Client: The target is a DUF1150 domain-containing protein from Pseudomonadota: MLNDENTPRFDAEPIVYIRHLGADEVQDLVPANALEGIGRPEDLFIVSSADGQQLAIVEGRDAAFAAARLHDLTPVSVH

The starting binder is a nanobody: QVQLQESGGGLEQAGDSLRLSCAASGLTSSDYTMGWFRQAPGKEREFVAYIYWSDGTTYYTNSVKGRFTISRDNAKNTVYLQMNSLKPEDTAVYYCARGPSALGGGPRIVWLYWGQGTQVTVSS

Predicted starting complex, target first:
């Protein structure tokens, strides 16, 4: 099957938006104990669905694109 | 408001089994991922296993496949890690975490909610 449908996740051909998180957003969204495992907190990206749901935060732009592709999502960079 | 509390850690001998529990509270959605990570002394924290809460799909790091099982109890909002055939290399602080609704526990995914950890020590 070209597209894998899972009940709790949107399915094939869904577009996700990948955006850099500014320093103020990191302070608001990322608890201090989660930051302990992050090498470059200035290099965090948020992955969002087309309807605005925040799906994940990923360290590194290339890693965010790769994670989306591995889950059959179509990543698009936004600003 | 999400709070995670691990329990069940202890001192075991190699070859023994141990079951860890993680009670979750403050959850407002059924569309998330729960997981276990571990950190041995002097090493970086590493992924162990995760489970999608909605459909129960599981993933494991290679070093624990066939020995560890992650499972869930929806009624108790609790995730478990059954650890069989323990090895001294499994010695670590084990952390429960809540992750994103999509993308799973892939590399570089930031998990936002963490428990305080429970120590597992395996003697040879």

Where do they meet?

Consultant: All structures and outcomes here are computed, with binding judged from predicted complexes rather than measured. Numbering runs sequentially along each chain, without an antibody scheme. The binder's CDR3 loop lies along the target strand from L55 to E59. Largely hydrophobic target surfaces flank that strand, including V30, P31, A34 and I38 in one area and V47 and H71 in another. Binder R108 forms a salt bridge and a backbone hydrogen bond with target E59, while framework residue W114 rests on target A34.

Client: Binder V110 sits against target I38, I57 and V58, with a backbone hydrogen bond to I57. Is V110I likely to harm binding?

Consultant: Yes, it is predicted to be harmful, so the starting design remains the current lead. No reliable bound arrangement emerges, perhaps because the extra carbon crowds a closely paired stretch of backbone.

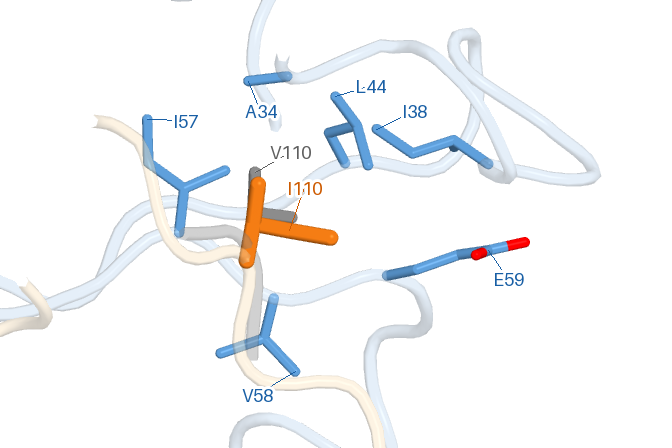
V110I is shown with the old side chain in gray, the new in orange, and target residues including I38, I57 and V58 in blue. Dashes in these pictures mark polar contacts in a single prediction; the discussion ignores those that don't recur across predictions.

Client: Binder S54, in CDR2, has no consistent target contact. Is the S54P candidate a better binder than the current lead?

Consultant: No, it is predicted to be poorer, and its placement is uncertain. Proline may distort the loop, but the contacts offer no explanation.

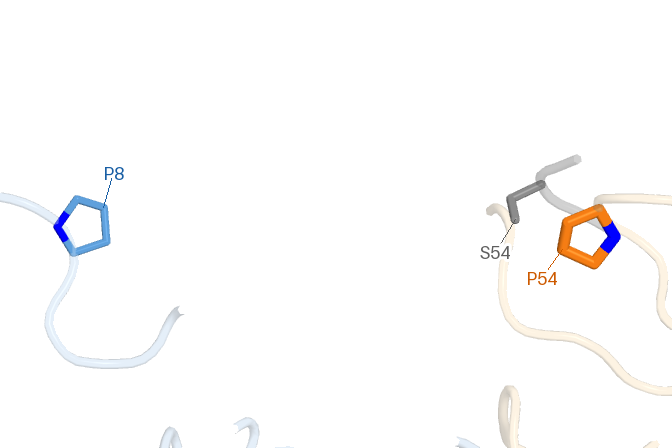
S54P is shown with target P8.

Client: Binder L112 lies against target V30, P31 and I57. Would dropping L112I mean missing a better binder?

Consultant: No, drop it; predicted binding declines. The candidate has no dependable pose. Moving the branch closer to the backbone may spoil the fit, even at the same size.

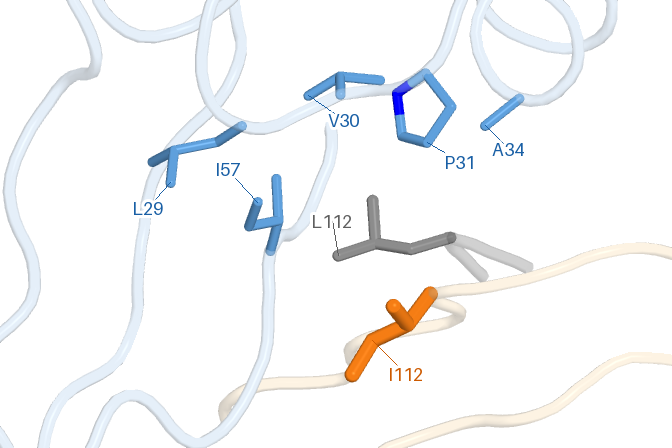
L112I is overlaid on the earlier design's pose, with target V30, P31 and I57.

Client: Back at binder S54, with its lack of steady contacts, is S54I likely to hurt?

Consultant: Yes, weaker binding is expected, and the complex is poorly defined. Both proline and isoleucine remove a small polar side chain, which may matter to the loop itself.

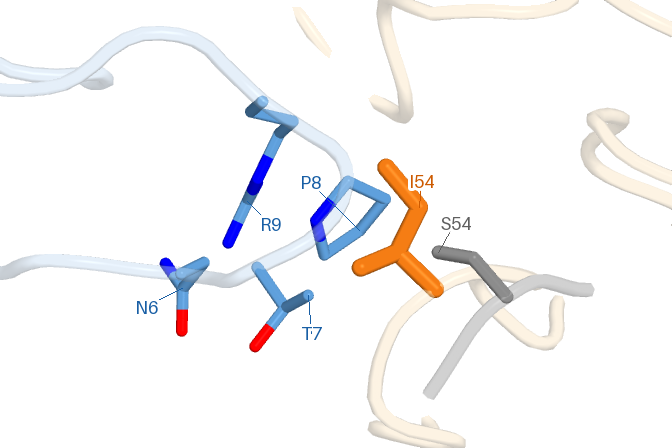
S54I is overlaid on the earlier design's pose, with target N6, T7, P8 and R9.

Client: Binder L103 contacts target V47, A56 and H71. Does L103W bind better than the current lead?

Consultant: No, it is modelled as a poorer binder, without a trustworthy placement. Tryptophan's double ring may be too bulky for this hydrophobic patch.

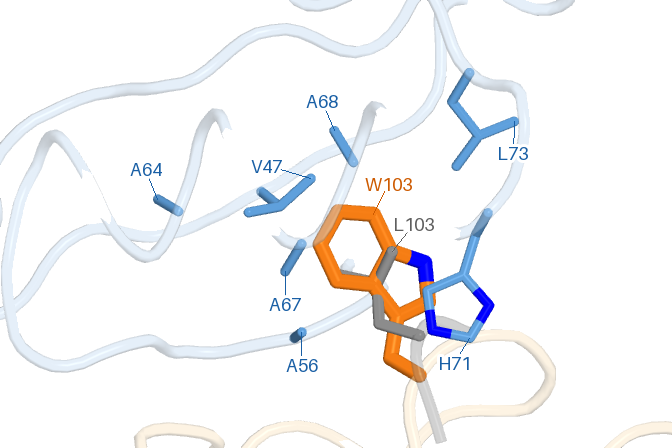
L103W is shown with target residues including V47, A56 and H71.

Client: Binder Y52, in CDR2, only grazes target H71. Would I lose a better binder by skipping Y52R?

Consultant: No, binding is predicted to fall, and the pose is unresolved. Such a faint contact hardly explains that; the tyrosine might instead support the binder's own loops.

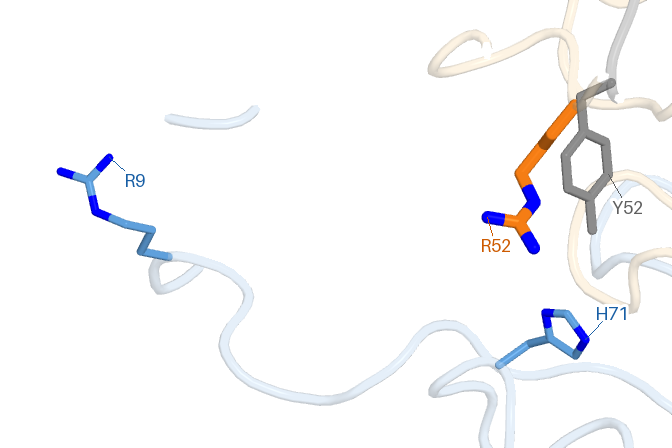
Y52R is shown with target R9 and H71.

Client: Binder S101 lightly brushes target Q53 and L55. Is S101Y likely to be harmful?

Consultant: Yes, the prediction is unfavorable and gives no convincing pose. A rigid aromatic ring may be hard to accommodate at the start of the target strand.

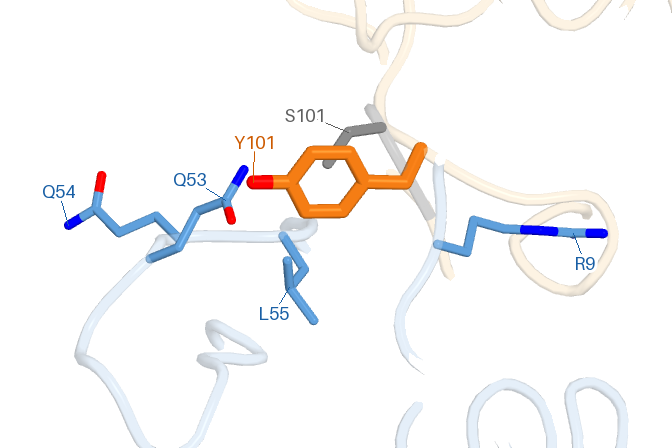
S101Y is overlaid on the earlier design's pose, with target Q53, Q54 and L55.

Client: Binder P100 rests on target A56. Is P100A an improvement on the current lead?

Consultant: No, its computed binding is poorer and its position unclear. Proline probably helps hold CDR3 in shape as well as supplying a contact.

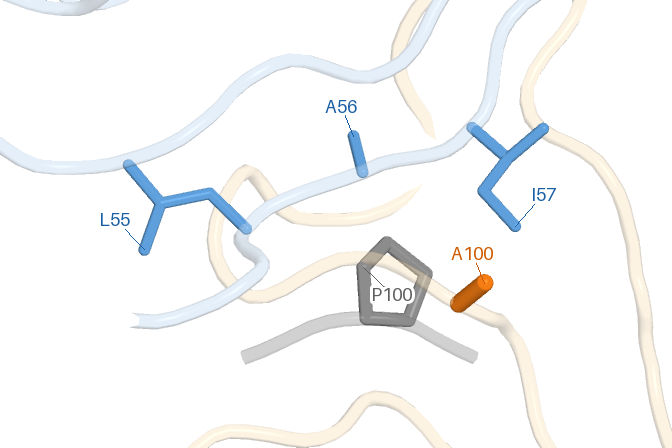
P100A is shown with target L55, A56 and I57.

Client: Y52V also replaces the binder tyrosine that skims target H71. Would leaving it out cost me a better binder?

Consultant: No, expected binding declines, again with no settled pose. Neither a charged nor a small hydrophobic replacement serves here, which suggests a structural role for the ring.

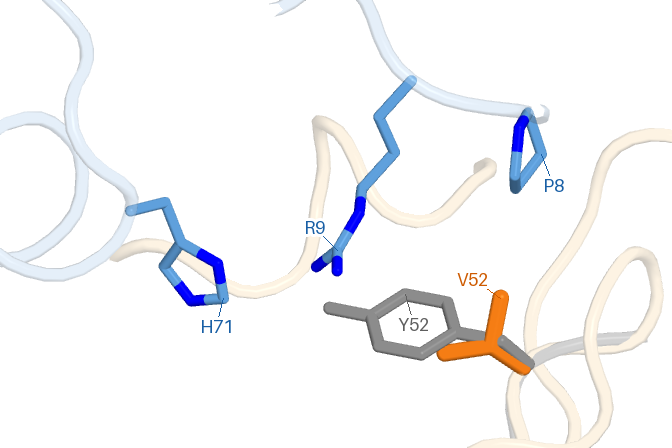
Y52V is overlaid on the earlier design's pose, with target P8, R9 and H71.

Client: Binder D31, in CDR1, makes marginal contact with target Q53. Is D31H likely to damage binding?

Consultant: Yes, that is the prediction, so the starting design is still the current lead. The candidate cannot be placed reliably. The substitution removes a negative charge, but the contacts do not reveal why it matters.

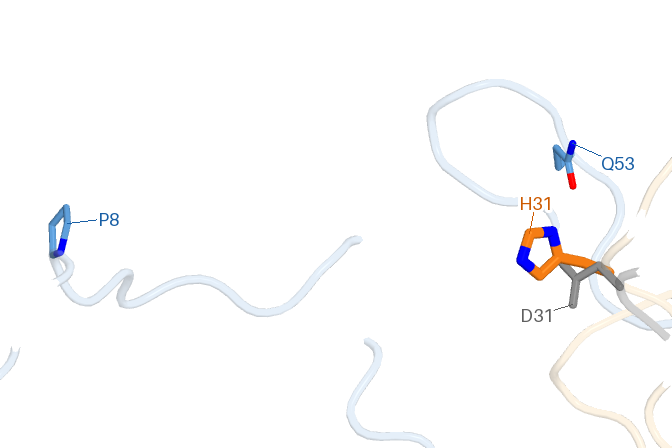
D31H is shown with target P8 and Q53.

Client: L103F replaces the binder leucine lying against target V47, A56 and H71. Is this candidate better than the current lead?

Consultant: Yes, it is predicted to bind better and becomes the current lead. F103 keeps those contacts and adds target A67, A68 and L73, while binder I109 now meets target V58. A single ring seems to fill the space between strand and helix, where leucine falls short and tryptophan may be too large.

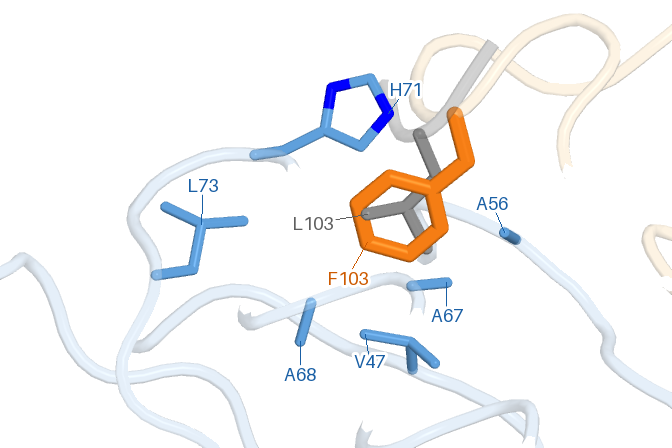
L103F is shown with target V47, A56, A67, A68, H71 and L73.

Client: With F103 carried forward, L112F changes the binder leucine on target V30, P31 and I57. Would dropping it mean missing a better binder?

Consultant: No, drop it; predicted binding falls sharply, with no credible pose. Together with L112I, this suggests that the patch needs leucine's particular shape, and that hydrophobicity alone is insufficient.

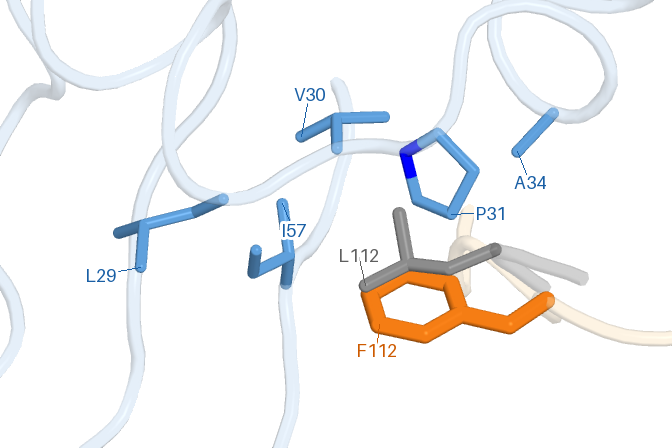
L112F is shown with target L29, V30, P31, A34 and I57.

Client: In the current lead, binder S101 hydrogen-bonds to the backbone of target L55. Is S101F likely to be harmful?

Consultant: Yes, modelled binding weakens. F101 loses that bond and only brushes target Q54 and L55. Binder A102 gains packing against target L55, but binder I109 loses its contact with target V58. The ring apparently gives too little in return for the polar interaction.

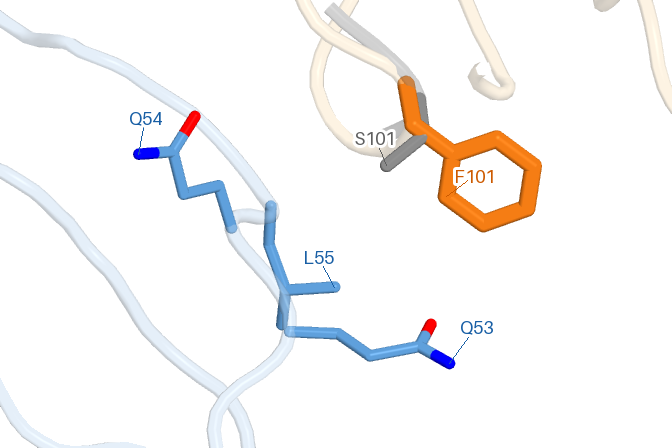
S101F is shown with target Q53, Q54 and L55.

Client: Binder V110 nestles among target I38, I57 and V58 and pairs with the I57 backbone. Does V110M beat the current lead?

Consultant: No, it is predicted to be a far poorer binder, with no well-defined complex. Both isoleucine and the more flexible methionine are larger than valine, so space is probably tight.

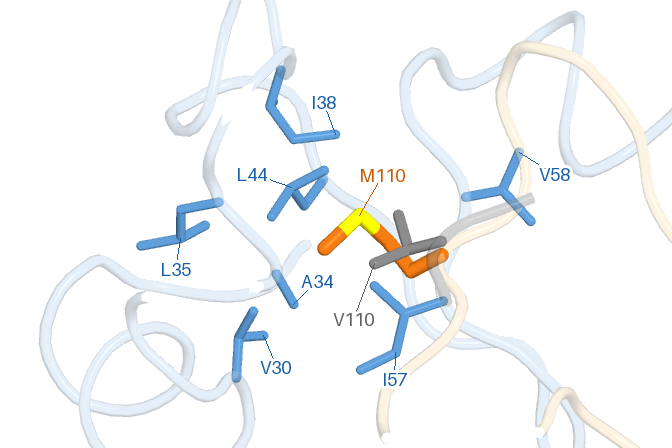
V110M is shown with target residues including I38, L44, I57 and V58.

Client: S101R replaces the binder serine that bonds to the target L55 backbone. Would omitting it mean missing a better binder?

Consultant: Yes, keep it; predicted binding improves, and R101 joins F103 in the current lead. The arginine lies against target Q53 and L55, hydrogen-bonds to the Q54 backbone, and pairs its own backbone with that of L55. A flexible chain with a polar tip seems to suit this edge better than the aromatic rings do.

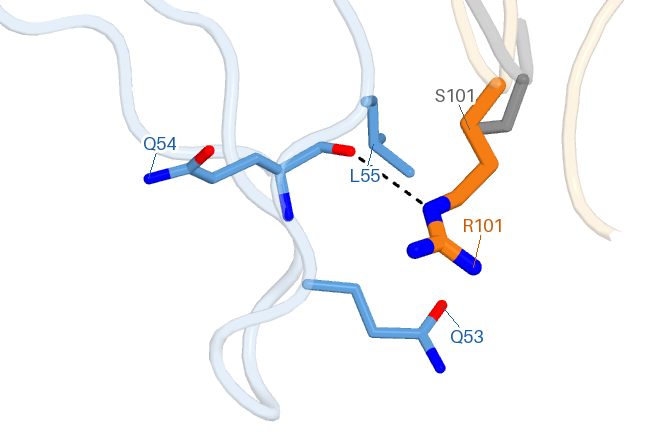
S101R is shown with target Q53, Q54 and L55.

Client: Binder A102 now makes a backbone hydrogen bond with target L55. Is A102I likely to harm binding?

Consultant: No, it is predicted to help, and the current lead takes it alongside R101 and F103. I102 packs against target L55, though that backbone bond no longer appears, and binder F103 also reaches target V58. The added hydrophobic contact plausibly outweighs the loss.

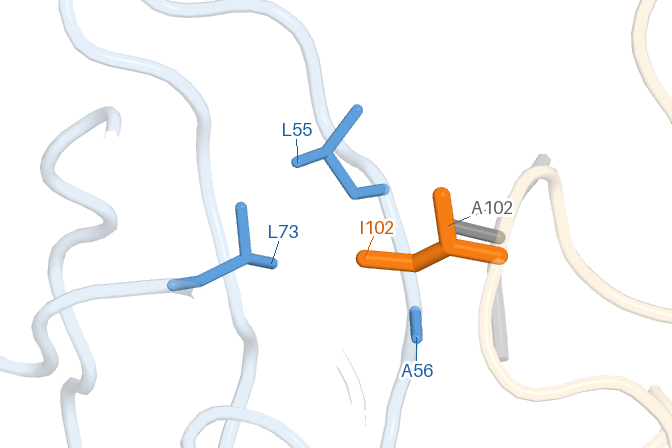
A102I is shown with target L55, A56 and L73.

Client: Binder R101 lies along target Q53 and L55, hydrogen-bonding to Q53 and to the backbones of Q54 and L55. Is R101L better than the current lead?

Consultant: No, it is expected to bind less well, so arginine stays. L101 retains the packing and the backbone bond with target L55 but loses the bonds to Q53 and Q54. That suggests arginine's polar end contributes something packing cannot replace.

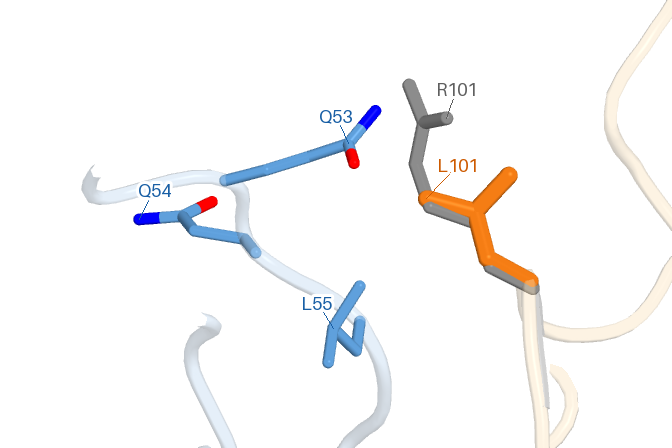
R101L is shown with target Q53, Q54 and L55.

Client: Which design is best overall?

Consultant: The one carrying S101R, A102I and L103F. It has a confidently modelled interface and is predicted to bind far better than the starting design: QVQLQESGGGLEQAGDSLRLSCAASGLTSSDYTMGWFRQAPGKEREFVAYIYWSDGTTYYTNSVKGRFTISRDNAKNTVYLQMNSLKPEDTAVYYCARGPRIFGGGPRIVWLYWGQGTQVTVSS

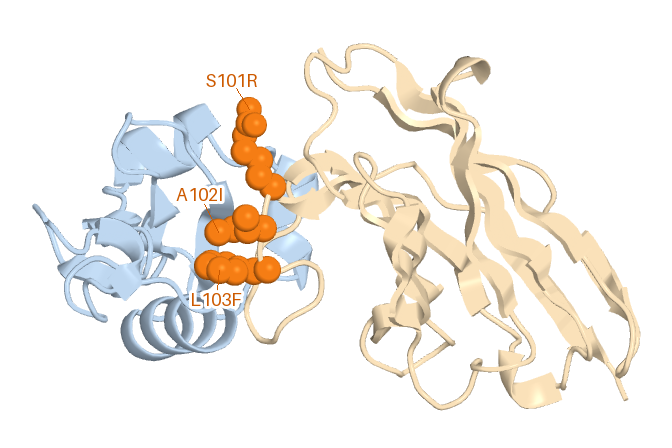
The whole final complex shows the target in pale blue and the binder in pale orange, with the substituted side chains R101, I102 and F103 as orange spheres.

Client: What does this target want from a binder?

Consultant: The predictions favor a CDR3 that follows the target strand, with binder R101, V110 and R108 making backbone hydrogen bonds to target L55, I57 and E59, respectively. Binder position 101 does best with a long hydrogen-bonding side chain beside target Q53 and Q54. Position 102 benefits from a branched hydrophobic residue against target L55, and 103 from a single aromatic ring between strand and helix.

They also favor keeping binder P100, the compact V110 and the leucine at 112. Binder R108's salt bridge and the packing of I109, Y113 and W114 on target V58, P31 and A34 complete the interface, though no candidate tests those positions. The substitutions to avoid are larger residues at 110, isoleucine or phenylalanine at 112, tryptophan at 103, and aromatics or leucine at 101. Binder D31, Y52 and S54 make little or no target contact, yet every substitution tried there lowers predicted binding, so sparse contact does not make a position free to change.